# Editing a nanobody against a DnaA C-terminal domain protein

Our starting design is a 117-residue nanobody that sits against a mostly helical patch of its target, the chromosomal replication initiator DnaA C-terminal domain-containing protein from Alistipes indistinctus.

Target sequence: MQKIVERYAAACGFSLEEIIGSSRRSDLSIVRQLIWKRLRDRHASCVELTRLFNRRSHSVIVHGIQRAEGLLEIGDRKALGYQKRMDDV

Starting nanobody: QVQLVESGGGLVQPGGSLRLSCAASRSNISSRSFGWYRQAPGKERESVASHFIRGFMWYADSVKGRFTISRDNAKNTVYLQMNSLKPEDTAVYYCTTFSDDEPPYSWGQGTQVTVSS

Backbone model:
Amino acid sequence: MQKIVERYAAACGFSLEEIIGSSRRSDLSIVRQLIWKRLRDRHASCVELTRLFNRRSHSVIVHGIQRAEGLLEIGDRKALGYQKRMDDV
Amino acid sequence: QVQLVESGGGLVQPGGSLRLSCAASRSNISSRSFGWYRQAPGKERESVASHFIRGFMWYADSVKGRFTISRDNAKNTVYLQMNSLKPEDTAVYYCTTFSDDEPPYSWGQGTQVTVSS
């Protein structure tokens, strides 16, 4: 799982360290949440995601995925753009 | 230190409606996201609906088209309108607040909703 996360992060212009960390600088939050949604859609559990991203609670992952779904649904330009970059991984 | 109090639960027949309220105190809700969760006997607590700061909403598939989350910043209150209720909606409903990238840090005591003929 960590290698594919690194590839998604790189496609969006971020390092693995930046993506796994807690910084909300730039578009890190939105890219992170899009990665969580993509991995959940590929059967990653919230437990696995919570561990990999060193979060305190599964609800962070749950709410992050909900936000990513909402942003994509309303056609947010940043969310759509990053999703397209990840499609080429 | 936000405090959340749920109310509006009760016993209702299938097809009926209820409106749950979540009154917040000791903090302003205008800069927060809110969620409703529910827990049925013998089941894990599940997210039902979320209202994000940016004004969009999320709903679980099982409640889409039937439930509506809303907020009234002037009353410092969040609502869950539940229509077309089914027996499987029977649960204790909890209101919570959260920020991006942080877990929920406040929960109410919950309010019981029972849908039974």

Numbering runs sequentially along each chain, not by an antibody scheme. Every structure and binding effect here comes from computation rather than measurement.

The nanobody's CDR2 loop lays F52, F56 and W58 along the target helix from Q66 to L71, while its R54 pairs with target D76. Its CDR3 loop covers target R24, S29, S59, V60, H63 and R67. Binder Y37 hydrogen-bonds to target H63, and binder S47 and S50 to target Q66.

Each mutant is made from, and compared with, the best design so far, which we call the reference.

## F98Y

Binder F98, in CDR3, rests against target H63. What happens if its ring gains a hydroxyl?

Result: The modelled interaction gets much weaker. No reliable pose emerges, so we can only suppose that the polar hydroxyl is poorly accommodated here.

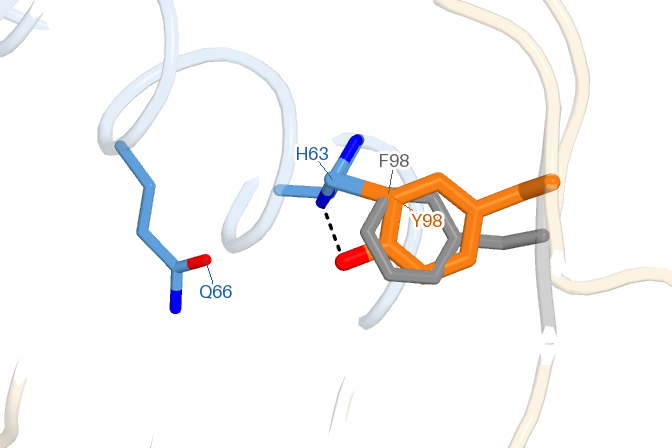
F98Y beside target H63 and Q66, with the old side chain gray, the new one orange and target residues blue. In every panel, a dashed line is a polar contact in that particular model; the discussion ignores those that don't recur across predictions.

## D100Y

Binder D100 forms a salt bridge with target R67 and a backbone hydrogen bond to target R24. How does tyrosine compare?

Result: Predicted binding is about unchanged, and the reference stays. Y100 lies against R67 without the salt bridge, and binder D101 loses target R24 and S29. Aromatic contact with the arginine may offset the lost polar bonds.

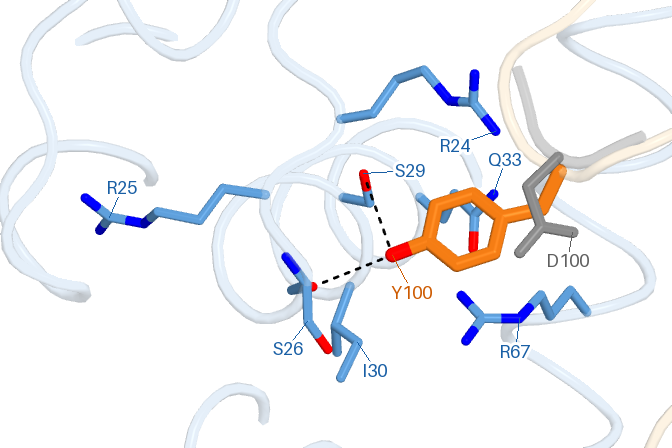
D100Y among target R24, S29, Q33 and R67.

## W58N+D101R

Binder W58 leans on target Q66 and hydrogen-bonds to E69; binder D101 touches target R24 and hydrogen-bonds to S29. What do asparagine and arginine do in their places?

Result: They bring a large predicted loss, with no dependable pose. Losing the ring, placing positive charge near R24, or both could be responsible.

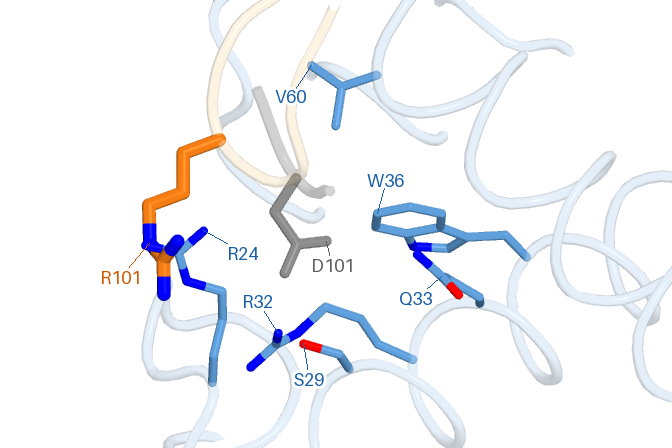
D101R overlaid on the reference pose, near target R24, S29 and R32.

## F98V

Suppose binder F98 trades its ring against target H63 for a small, branched valine. What would you expect?

Result: The edit is predicted to diminish binding. The pose is uncertain, but valine probably covers the histidine less well than a flat ring does.

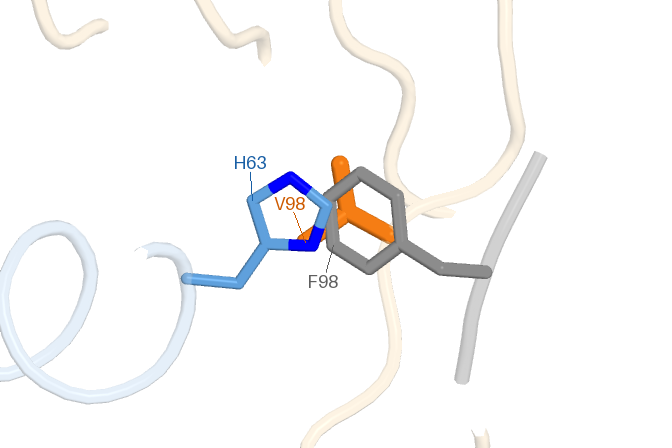
F98V next to target H63.

## F98N+P103F

Binder F98 meets target H63, and binder P103 meets target V60. What if the first becomes asparagine and the second phenylalanine?

Result: The modelled interaction weakens sharply, and the nanobody cannot be placed reliably. Losing the ring at 98 is a plausible cause, though P103F may contribute.

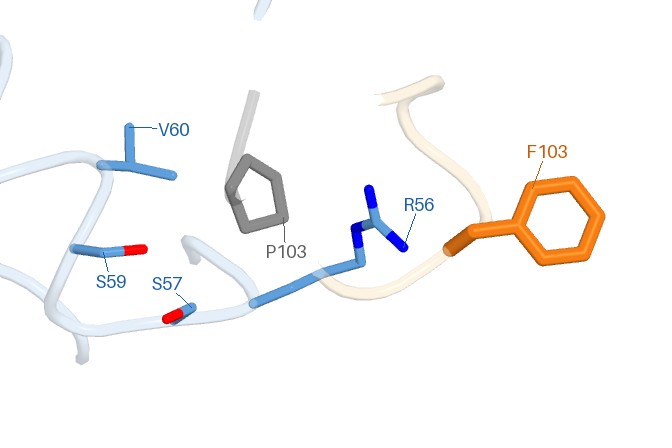
P103F overlaid on the reference pose, near target R56, S59 and V60.

## F56M+F98Y

Binder F56 lies across target R67, G70 and L71. How does a flexible methionine there combine with tyrosine replacing binder F98 against target H63?

Result: We get a predicted loss, without a trustworthy pose. It is milder than with F98Y alone, so methionine may compensate somewhat, but no contacts show how.

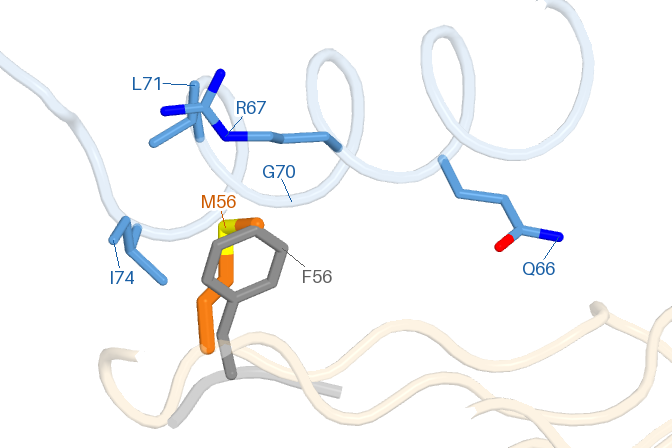
F56M by target R67, G70, L71 and I74.

## F52G

Binder F52, in CDR2, presses on target Q66 and R67. What follows when glycine takes its place?

Result: This is predicted to diminish binding greatly, and no convincing pose appears. Glycine removes the ring and frees the backbone, so both packing and loop shape may suffer.

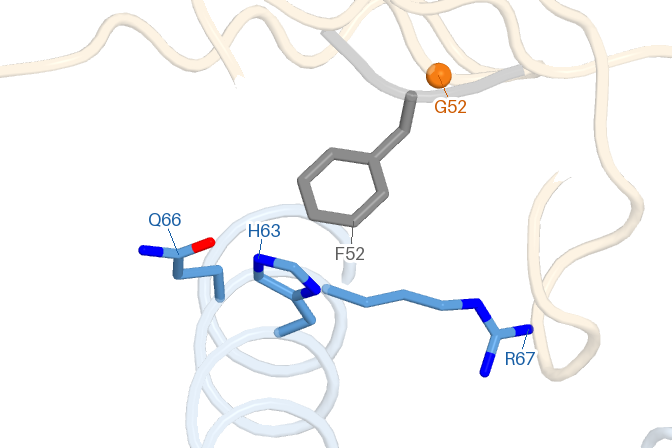
F52G near target H63, Q66 and R67.

## F52L+P104S

Now binder F52, against target Q66 and R67, becomes leucine, while binder P104, against target S59 and H63, becomes serine. Which way does the prediction go?

Result: The modelled interaction gets weaker, and the pose is unresolved. Leucine may replace the flat ring imperfectly, but we cannot separate that from losing the proline.

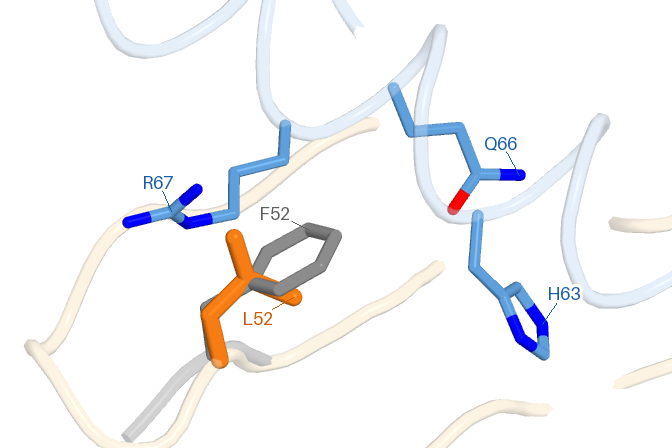
F52L overlaid on the reference pose, beside target H63, Q66 and R67.

## F56S+W58A

Binder F56 covers target R67, G70 and L71, and binder W58 engages target Q66 and E69. What happens with serine and alanine instead?

Result: Predicted binding holds roughly level, so we keep the reference. The nanobody shifts, with S56 still on G70 and L71, and A58 on Q66. Binder Y37 and S47 lose their contacts, while binder F52 and S99 reach target H63 and binder R54 reaches target L71. This rearrangement may make up for the missing rings.

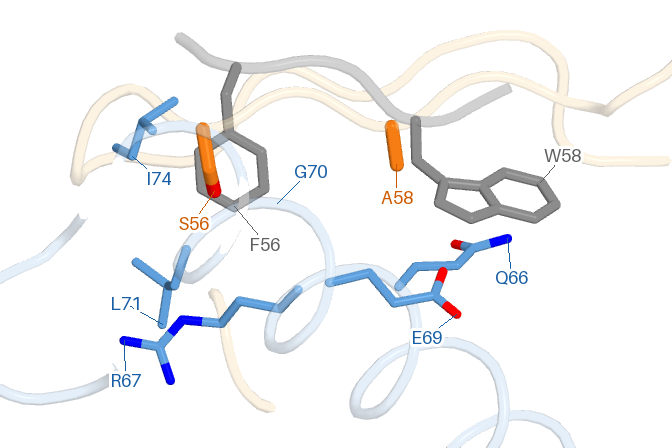
F56S+W58A along target Q66, E69, G70 and L71.

## D100Y+P103K

Binder D100 engages target R24 and R67, and binder P103 sits on target V60. How do tyrosine and lysine fare there together?

Result: The predicted loss is large, with no reliable pose. Since D100Y alone changes little, suspicion falls on lysine, whose positive charge may be repelled by nearby target arginines.

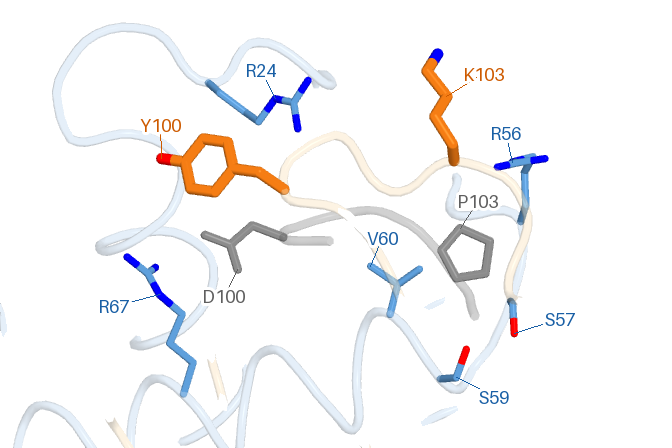
D100Y+P103K overlaid on the reference pose, near target R24, R56, V60 and R67.

## P103E+P104E

Binder P103 touches target V60, and binder P104 touches target S59 and H63. What if both become glutamate?

Result: The modelled interaction gets stronger, and this mutant becomes the reference. Both glutamates only graze target R56, with E103 also brushing target R24. Binder Y105, however, now hydrogen-bonds to target H63 and the S59 backbone, and binder R54 no longer sits close to the like charge of target R67. Removing the prolines may let CDR3 resettle, while negative charge probably suits this arginine-rich surface.

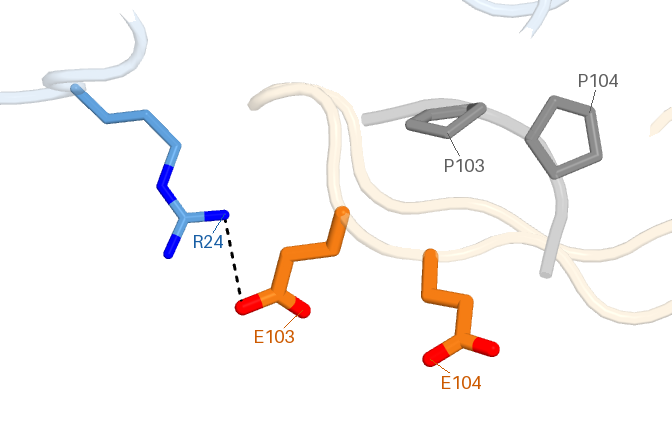
P103E+P104E near target R24, with the earlier binder overlaid on the mutant's pose.

## F98W+E102G

In this reference, binder F98 rests on target H63 and binder E102 forms a salt bridge with target R55. What do tryptophan and glycine bring?

Result: A large predicted gain follows, and both edits carry forward. W98 stays on H63, and G102 just brushes target V60. Binder S99 gains a hydrogen bond and E104 a salt bridge, both to target R24, although binder W58 loses its bond to target E69 and binder D101 its packing on R24. A broader ring and a more flexible loop may both help, but neither is tested alone.

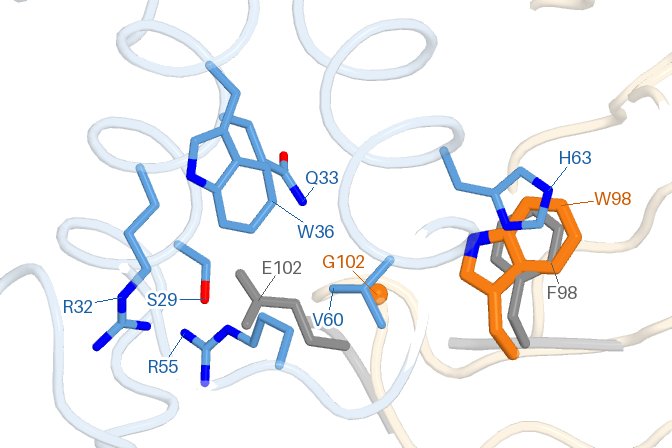
F98W+E102G among target R55, V60 and H63.

## S99R+D100S

Binder S99 hydrogen-bonds to target R24, and binder D100 pairs with target R67. What comes of arginine at 99 and serine at 100?

Result: The modelled interaction gets far weaker. R99 finds no lasting partner, and S100 scarcely reaches R67. The likely cost is losing those polar bonds while making the loop more positive beside target arginines.

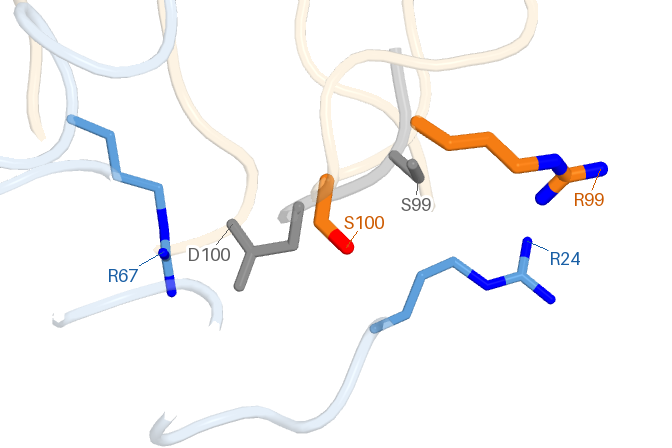
S99R+D100S with target R24 and R67.

## R54L+F56Y

Binder R54 forms a salt bridge with target D76, while binder F56 spans target R67, G70, L71 and I74. How do leucine and tyrosine compare?

Result: The pair is predicted to diminish binding. L54 merely skims target L71, and Y56 lies on target G70 and E73. Both the missing salt bridge and the reduced hydrophobic packing could matter.

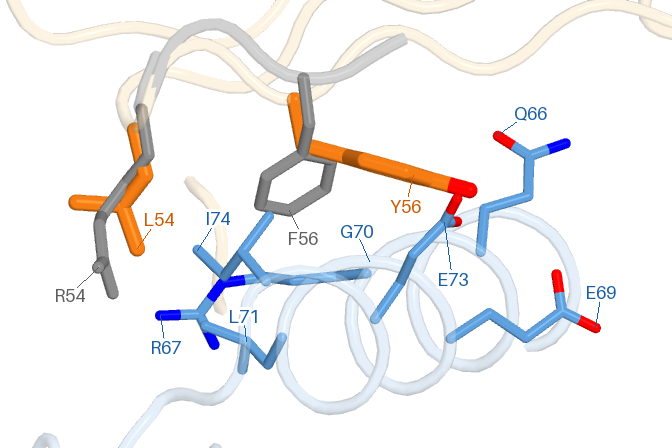
R54L+F56Y along target G70, L71, E73 and I74.

## Y105D

Binder Y105 lies against target S59, V60 and H63, hydrogen-bonding to H63 and the S59 backbone. What happens when it becomes aspartate?

Result: The edit is predicted to boost binding and joins the reference. D105 hydrogen-bonds to S59, and binder W58 regains its bond to target E69. The contacts only partly explain this, since packing is lost; extra negative charge near a positive surface may be the rest.

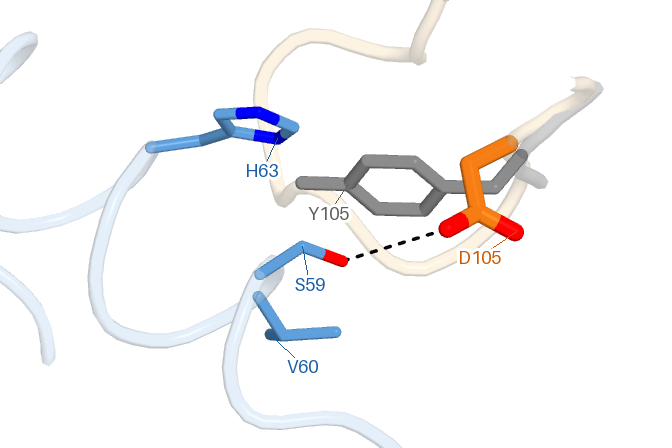
Y105D beside target S59, V60 and H63.

## F52L+G102E

Binder F52 presses on target Q66 and R67, and binder G102 lightly touches target V60. What do you expect from leucine at 52 and glutamate back at 102?

Result: We see a large predicted loss. L52 keeps the same partners, and E102 only grazes target R24. Binder E104 gains a salt bridge with target R56, but binder F56 leaves target R67, and binder S99 and E103 lose contacts with R24. Either edit may disturb the fit, so added negative charge is no guarantee.

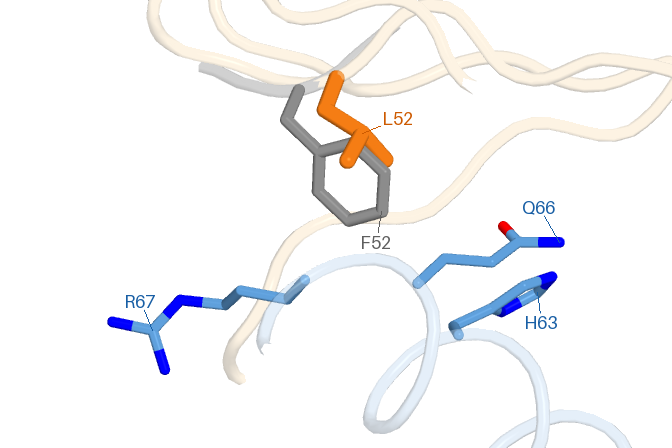
F52L near target H63, Q66 and R67.

## R54N+W58A

Binder R54 pairs with target D76, and binder W58 meets target Q66 and E69. Where do asparagine and alanine take us?

Result: The modelled interaction gets much weaker, leaving no dependable pose. W58A is tolerated alongside F56S in the starting design, which hints that the salt bridge matters, but the backgrounds differ.

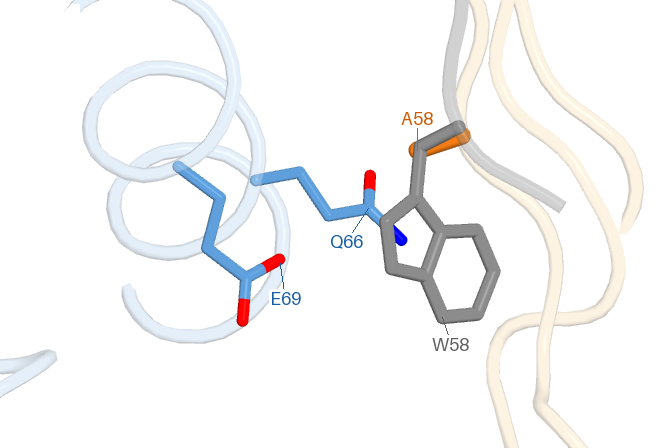
W58A by target Q66 and E69.

## E104K

Binder E104 lies against target R24 and forms a salt bridge with it. What does lysine do here?

Result: It is predicted to diminish binding, and the reference stands. K104 holds no steady contact, while binder E103 trades packing on target R24 for V60. Reversing the charge probably turns attraction to R24 into repulsion.

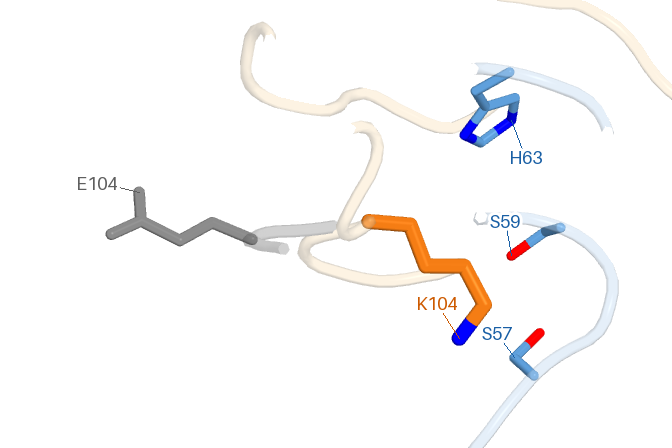
E104K near target S57, S59 and H63, with the earlier binder overlaid on the mutant's pose.

## The best design

The best design carries F98W+E102G+P103E+P104E+Y105D, all in CDR3. It shows a large predicted gain over the start, with a confidently modelled interface.

Final nanobody: QVQLVESGGGLVQPGGSLRLSCAASRSNISSRSFGWYRQAPGKERESVASHFIRGFMWYADSVKGRFTISRDNAKNTVYLQMNSLKPEDTAVYYCTTWSDDGEEDSWGQGTQVTVSS

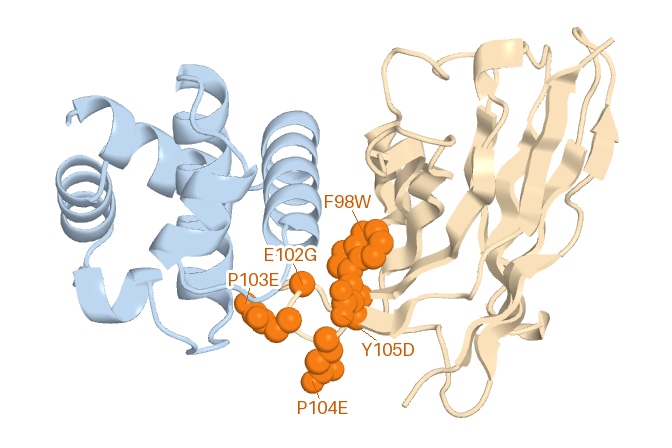
The whole final complex, with the target pale blue, the binder pale orange and side chains that differ from the start as orange spheres.

## What does this target want from a binder?

Along the target helix, the predictions favor aromatic side chains: tryptophan at binder 98 against target H63, and phenylalanine at binder 52 against target Q66 and R67. Binder F56 and W58 extend that surface, though a shifted pose can manage without them. Binder Y37, S47 and S50 supply hydrogen bonds, and binder R54 puts positive charge where target D76 can pair with it.

In CDR3, the predictions favor acids facing the target's arginines: D100 with target R67, D101 and E104 with target R24, and E103 with target R55. Short polar side chains at binder 99 and 105 bond to target R24 and S59, and glycine at 102 may help the loop fit.

They argue against tyrosine or small side chains at binder 98, glycine at 52, and lysine or arginine in the acidic stretch of CDR3. Replacing binder R54 also looks costly, though that evidence comes only from paired edits.